The target is an ester cyclase from Actinomycetospora.

Target sequence: MTATDVVRTSIATWNEADRQGFLGCYAEDCEIVSPGLLGSGHDGVAEFWSSIMDTIPDCRVEAVRLIADGDTVLEEARSRGTNTGPVQGPDGSDVPPTGRTVDFAFGAAHTVRDGRIVSSRFYWDRPTFLVQLGLLPDPAGTAGATVPAGSS

Starting binder sequence: GLTEAERQQVIEDAEEVRRGYYGPDYELPGIENPSEGLLFMLAIRAHRIGNDELSERFLDLTFRLVRERQQ

Predicted starting complex, target first:
Amino acid sequence: MTATDVVRTSIATWNEADRQGFLGCYAEDCEIVSPGLLGSGHDGVAEFWSSIMDTIPDCRVEAVRLIADGDTVLEEARSRGTNTGPVQGPDGSDVPPTGRTVDFAFGAAHTVRDGRIVSSRFYWDRPTFLVQLGLLPDPAGTAGATVPAGSS
Amino acid sequence: GLTEAERQQVIEDAEEVRRGYYGPDYELPGIENPSEGLLFMLAIRAHRIGNDELSERFLDLTFRLVRERQQ
């Protein structure tokens, strides 16, 4: 099983809404990092899952390219879905879903060892994501042109 | 990590992406000390504007930083 095969399986489990299958792709001592989340172990992977799937339960990932070099896999992808679940507002309260479509590009870097992901880091523009959810104003319709933040 | 020369080359190379994808007034946050995430997003955008040579240069740096982080 190649590193690319493991990553491809993680995308498949995500797209099947198979939470336990997605967690099973990760090593128990992994890291998982995204805009707004610094997680470790399966608890961190579960937190990552919930941070997206609670709000966008139909979220699907389209892999544009998987580029591998040894144990490292770089993923170029798009994430699409509909905001039909609650969104956490800035004061911590639940905001009702907006019904808005989410469609944004993201990158991810994965390291695979012993058939499991030991590190995933995801990169996307969080302001663009929040504009698409209707949580930030979109001055002049620039949401699709912004560069995702490079730090997590 | 990146050498000073590599950091300067990234700044110059990123101008092509800025002009071709973003626009002349767009500033790239963190370009002076680029992270693996910024390098990868630059690679993606360079590919989208049709500059595969530039995309490959950003990808090579991205792979190196990811591997160094995991050693």

All structures and binding effects described here were computed, and none was measured.

## Design 1: position 67

R67A was predicted to be harmful relative to the starting binder, which served as the first parent. Binder Arg67, in helix 3, had packed against target Asp69, formed a salt bridge with it and hydrogen-bonded to its backbone. Alanine can supply neither polar interaction, and the variant had no reliable modelled pose.

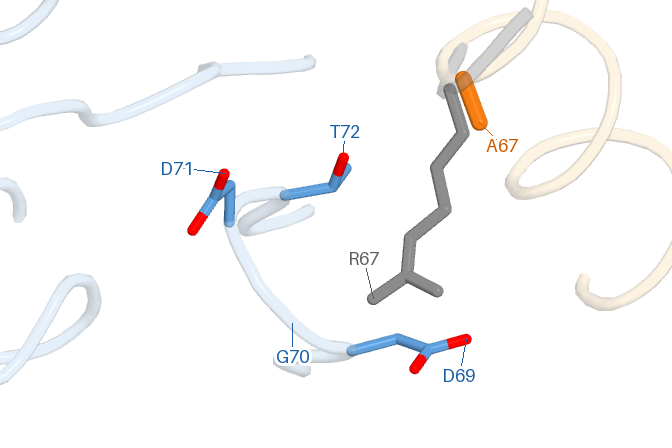
R67A near target Asp69 and Thr72, with the old side chain gray, the new one orange and target residues blue. Only one of the repeated predictions is pictured each time, with dashes for its possible hydrogen bonds; the description keeps to bonds found in a majority of the models.

## Design 2: position 70

With Q70T, computed binding went up sharply. Near the end of helix 3, threonine kept glutamine's packing on target Thr111 and backbone hydrogen bond to Arg113, but lost the hydrogen bond to Ser119. Binder Phe40 and Met41 also lost packing on target Ala108 and Tyr123, respectively. These contacts did not explain the gain. The design became the parent.

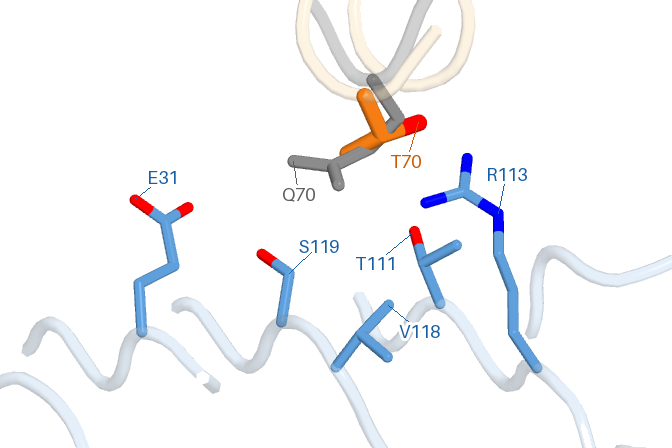
Q70T with target Thr111, Arg113 and Ser119.

## Design 3: positions 36 and 67

The predicted effect of E36L+R67H was strongly negative. Binder Glu36, in helix 2, had packed on and hydrogen-bonded to target Tyr123, while binder Arg67 had paired with target Asp69. Leucine cannot make that hydrogen bond, and histidine is short and mostly uncharged. No dependable pose emerged, and either swap could have been responsible.

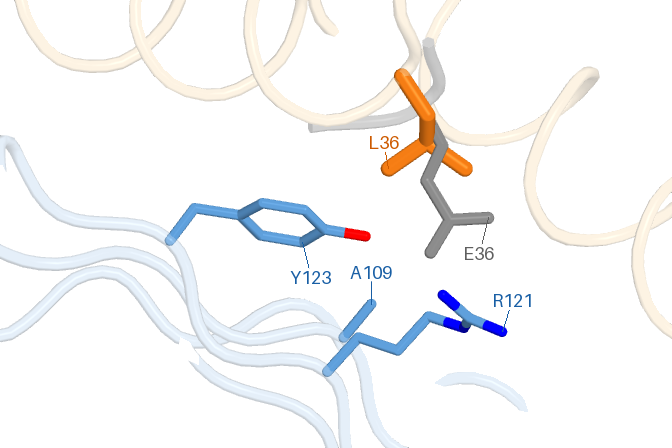
E36L beside target Arg121 and Tyr123.

## Design 4: position 63

F63Y was predicted to be highly deleterious. Binder Phe63, in helix 3, had rested on target Ile67, Ala68, Asp69, Thr72 and Leu74. Tyrosine lost the Ala68 contact and hydrogen-bonded to the Ile67 backbone, while binder Phe40 gained packing on target Ala108 and Tyr123. The new bond may not have repaid the cost of burying a hydroxyl.

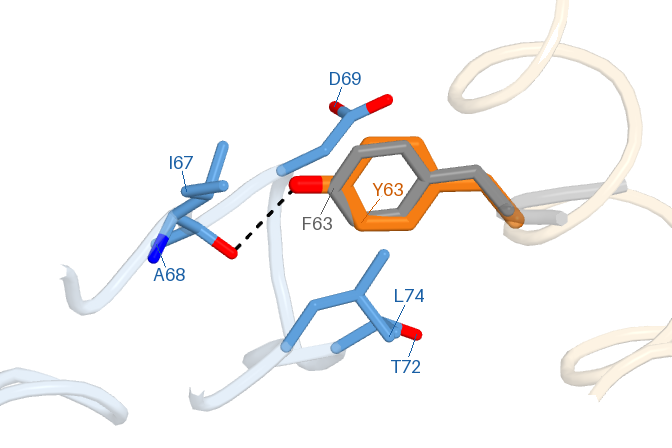
F63Y among target Ile67, Ala68, Asp69, Thr72 and Leu74.

## Design 5: position 47

Computed binding went down steeply with H47V. Binder His47, in helix 2, had lain against target Arg65, which valine only grazed. A short, branched side chain probably could not replace the reach and flat face of the histidine ring.

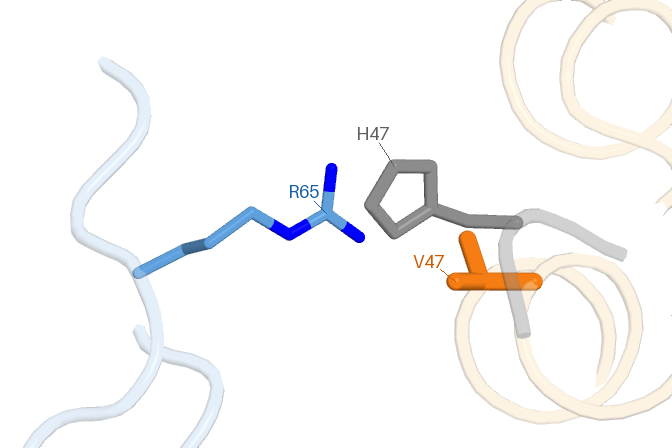
H47V next to target Arg65.

## Design 6: position 30

G30D was predicted to be essentially neutral. Neither glycine nor aspartate at this binder loop position made lasting contact with the target, so the added charge had no evident partner. The swap was not kept.

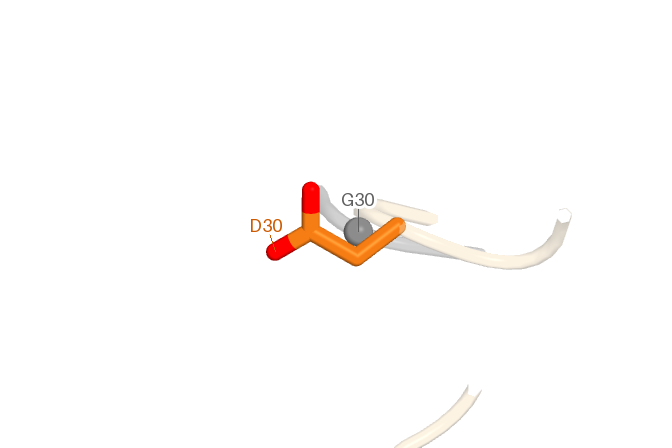
G30D, with no target residue near enough to draw.

## Design 7: position 59

For L59K, the predicted effect was markedly negative. Binder Leu59, in helix 3, had packed on target Ile67. Lysine gave up that hydrophobic contact and brought a positive charge close to target Arg65, so lost packing and repulsion probably both contributed.

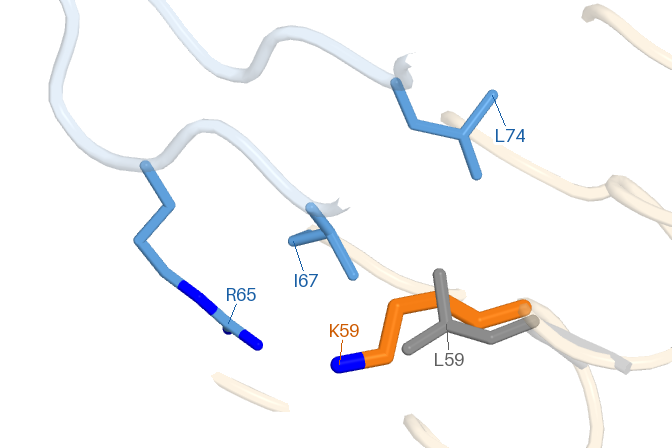
L59K with target Arg65, Ile67 and Leu74.

## Design 8: positions 47 and 66

H47Y+V66Y sent computed binding far down. Binder His47 had packed on target Arg65, and binder Val66, in helix 3, on target Thr72 and Ala109. The variant could not be placed with confidence. Crowding by the larger rings was plausible, but could not be assigned to either swap.

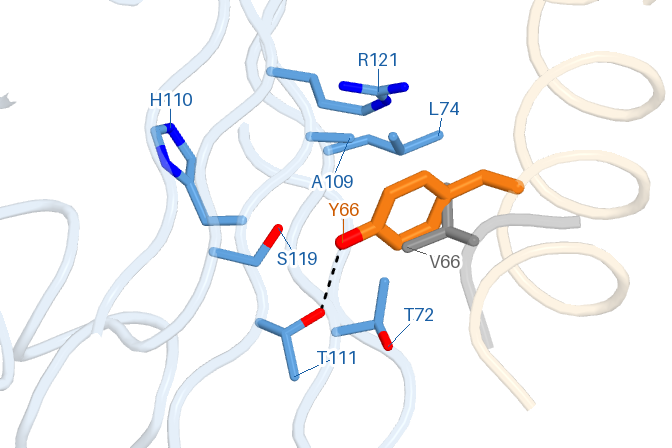
V66Y near target Thr72, Ala109 and Thr111.

## Design 9: position 36

E36F was predicted to be very harmful. Phenylalanine might in principle stack on target Tyr123, but it cannot accept a hydrogen bond as binder Glu36 had, and no convincing pose was found. This suggested that the site needed a polar partner more than extra hydrophobic surface.

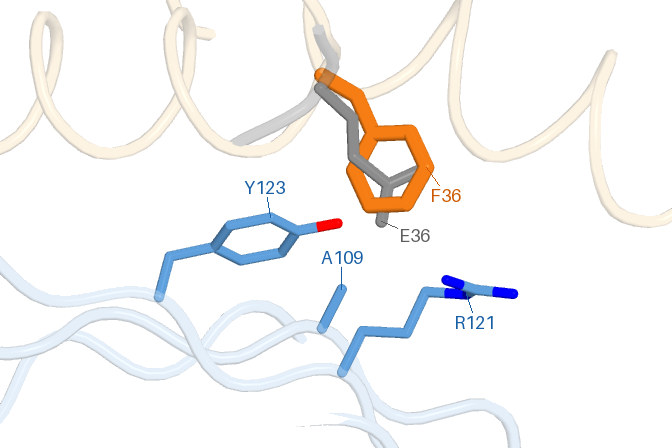
E36F beside target Ala109, Arg121 and Tyr123.

## Design 10: positions 40 and 63

Together, F40W+F63Y had a large negative predicted effect and left the pose uncertain. Binder Phe40, in helix 2, had covered target Leu74, Glu75, Glu76 and Gly107, and binder Phe63 the patch around target Ile67 and Thr72. Tryptophan may have been too bulky, but F63Y alone had already fared poorly, so the effect of F40W remained unknown.

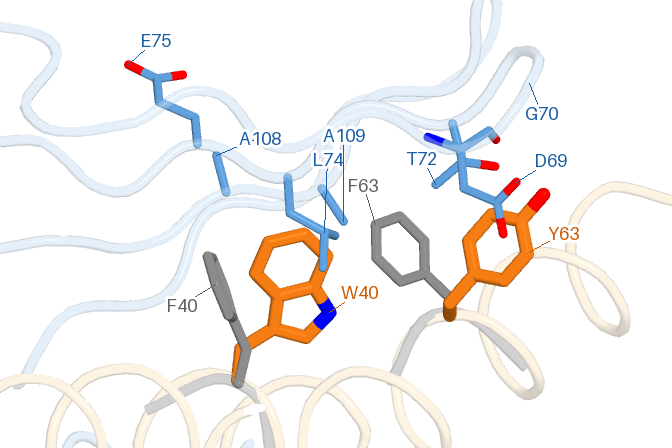
F40W+F63Y overlaid on the parent's pose, with target Asp69, Thr72, Leu74 and Glu75.

## Design 11: positions 29 and 60

P29K+D60R was predicted to be beneficial. Binder position 29 lay in a loop and position 60 in helix 3, and neither touched the target consistently before or after. The pair made the binder more positive, which might have suited this acidic target, but no contact explained the gain or singled out one swap. Both passed into the new parent.

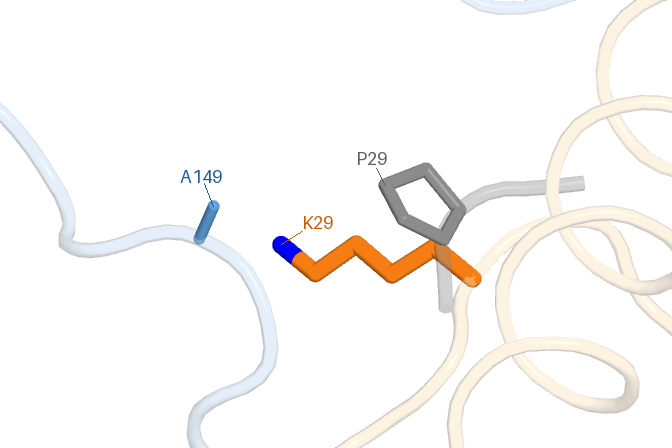
P29K with target Ala149.

## Design 12: position 37

Computed binding went down substantially with G37L. Binder Gly37, in helix 2, had only brushed target Tyr123. Leucine packed on target Ala108, Arg121 and Tyr123, and binder Met41 regained contact with Tyr123. However, binder Glu36 lost its hydrogen bond and packing there, and binder Val66 left target Ala109. The added bulk apparently displaced more valuable interactions.

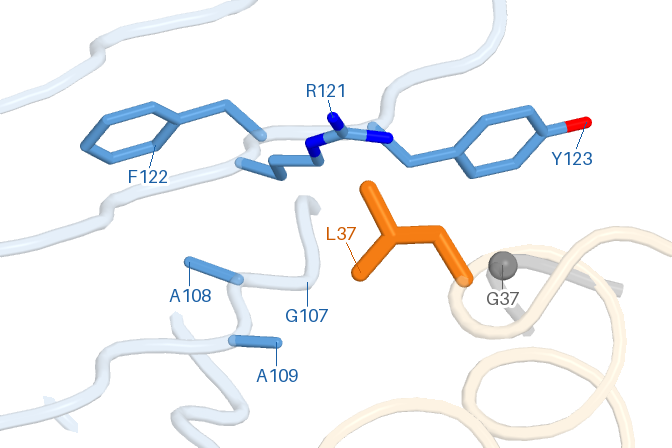
G37L among target Ala108, Arg121 and Tyr123.

## Design 13: position 67

R67F was predicted to be strongly deleterious. The salt bridge from binder Arg67 to target Asp69 disappeared, and phenylalanine found no persistent contact in its place. A nonpolar ring seemed to offer little to this carboxylate.

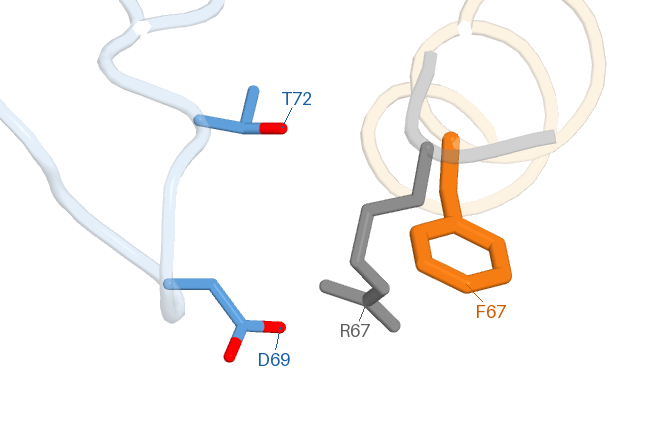
R67F near target Asp69 and Thr72.

## Design 14: position 67

The predicted effect of R67Y was negative. Tyrosine also gave up the salt bridge to target Asp69 without gaining a stable contact. Its penalty was smaller than phenylalanine's, for reasons the contacts did not reveal. With the alanine result, this pointed to a need for arginine's charge and reach.

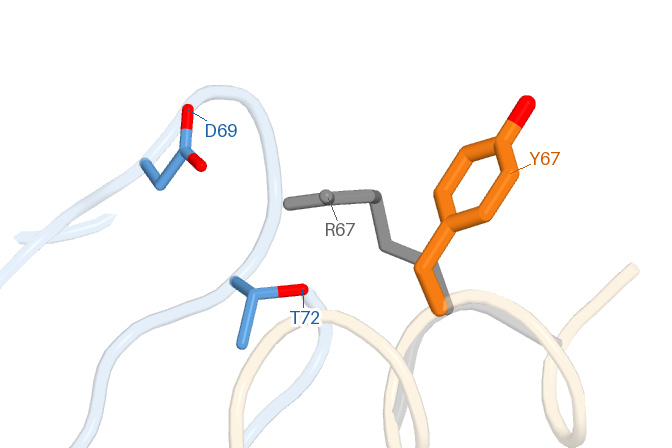
R67Y near target Asp69 and Thr72.

## Design 15: positions 36 and 44

With E36A+I44E, computed binding went down heavily, and no trustworthy pose remained. Alanine removed the binder carboxylate that had bonded to target Tyr123. Binder Ile44, in helix 2, had packed on target Glu76, where a glutamate risked repulsion. Either swap, or both, could have caused the loss.

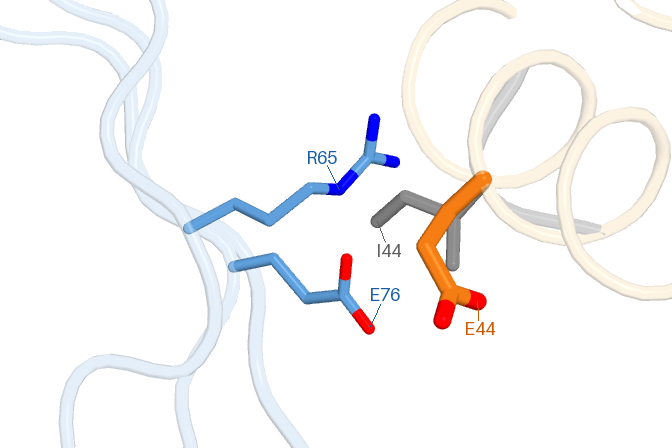
I44E overlaid on the parent's pose, with target Arg65 and Glu76.

## Design 16: position 40

F40L was predicted to be helpful. Binder Phe40 had packed on target Leu74, Glu75 and Gly107; leucine lost Glu75, kept the others and added Ala108 and Tyr123. Binder Met41 again packed on target Tyr123, and binder His47 gained hydrogen bonds to target Arg65 and Glu76. The smaller side chain probably let helix 2 settle better against the target's strands. The swap was kept.

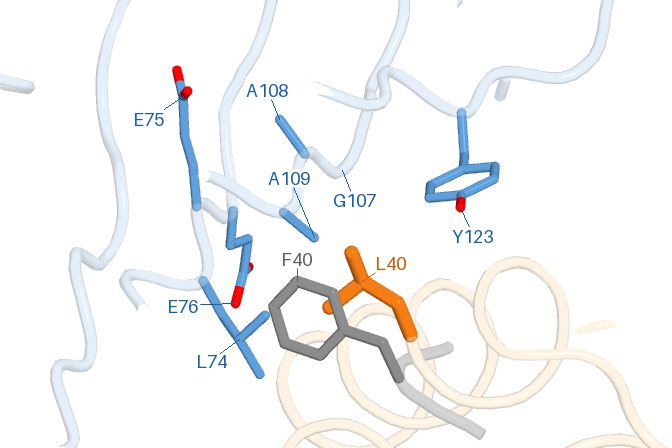
F40L with target Leu74, Glu75, Gly107, Ala108 and Tyr123.

## The final design

The best design carried P29K+F40L+D60R+Q70T. Its computed binding was far above that of the starting binder, and its interface was modelled with confidence.

Final binder sequence: GLTEAERQQVIEDAEEVRRGYYGPDYELKGIENPSEGLLLMLAIRAHRIGNDELSERFLRLTFRLVRERTQ

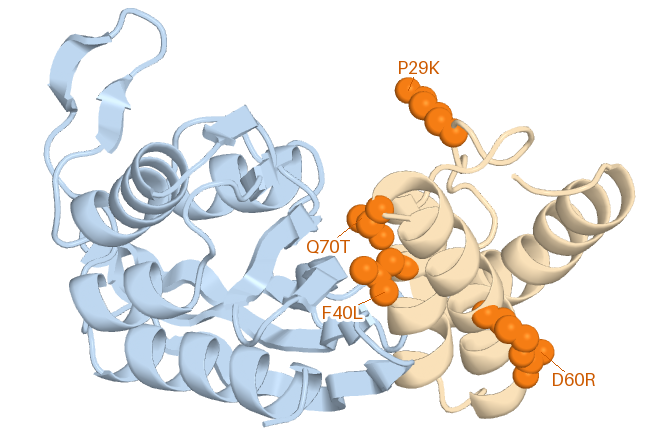
The final complex, with the target pale blue, the binder pale orange and side chains that differ from the start as orange spheres.

## What the target wanted

The predictions favored binder helices 2 and 3 lying across the target's strands, with a closely fitted hydrophobic center. Leucine outdid phenylalanine at binder position 40, over target Leu74 and Gly107. Binder Leu59 suited target Ile67, and binder Phe63 suited the patch between target Ile67 and Leu74. Binder Met41, Ile44, Thr62 and Val66 added packing, though none was varied alone.

Around this center, the predictions favored matched polar partners: binder Glu36 for target Tyr123, binder His47 for target Arg65 and Glu76, and binder Arg67 for target Asp69. Binder Arg69, never varied, also formed a salt bridge with target Glu31. Threonine was preferred to glutamine at binder position 70, and binder Lys29 and Arg60 helped as a pair, in both cases without a clear structural reason.

The predictions argued against bulk at binder position 37, a positive charge at 59, a hydroxyl on the ring at 63, and nonpolar replacements at 36, 47 or 67. New contacts were no guarantee of better computed binding, particularly when they came at the expense of an established polar pairing.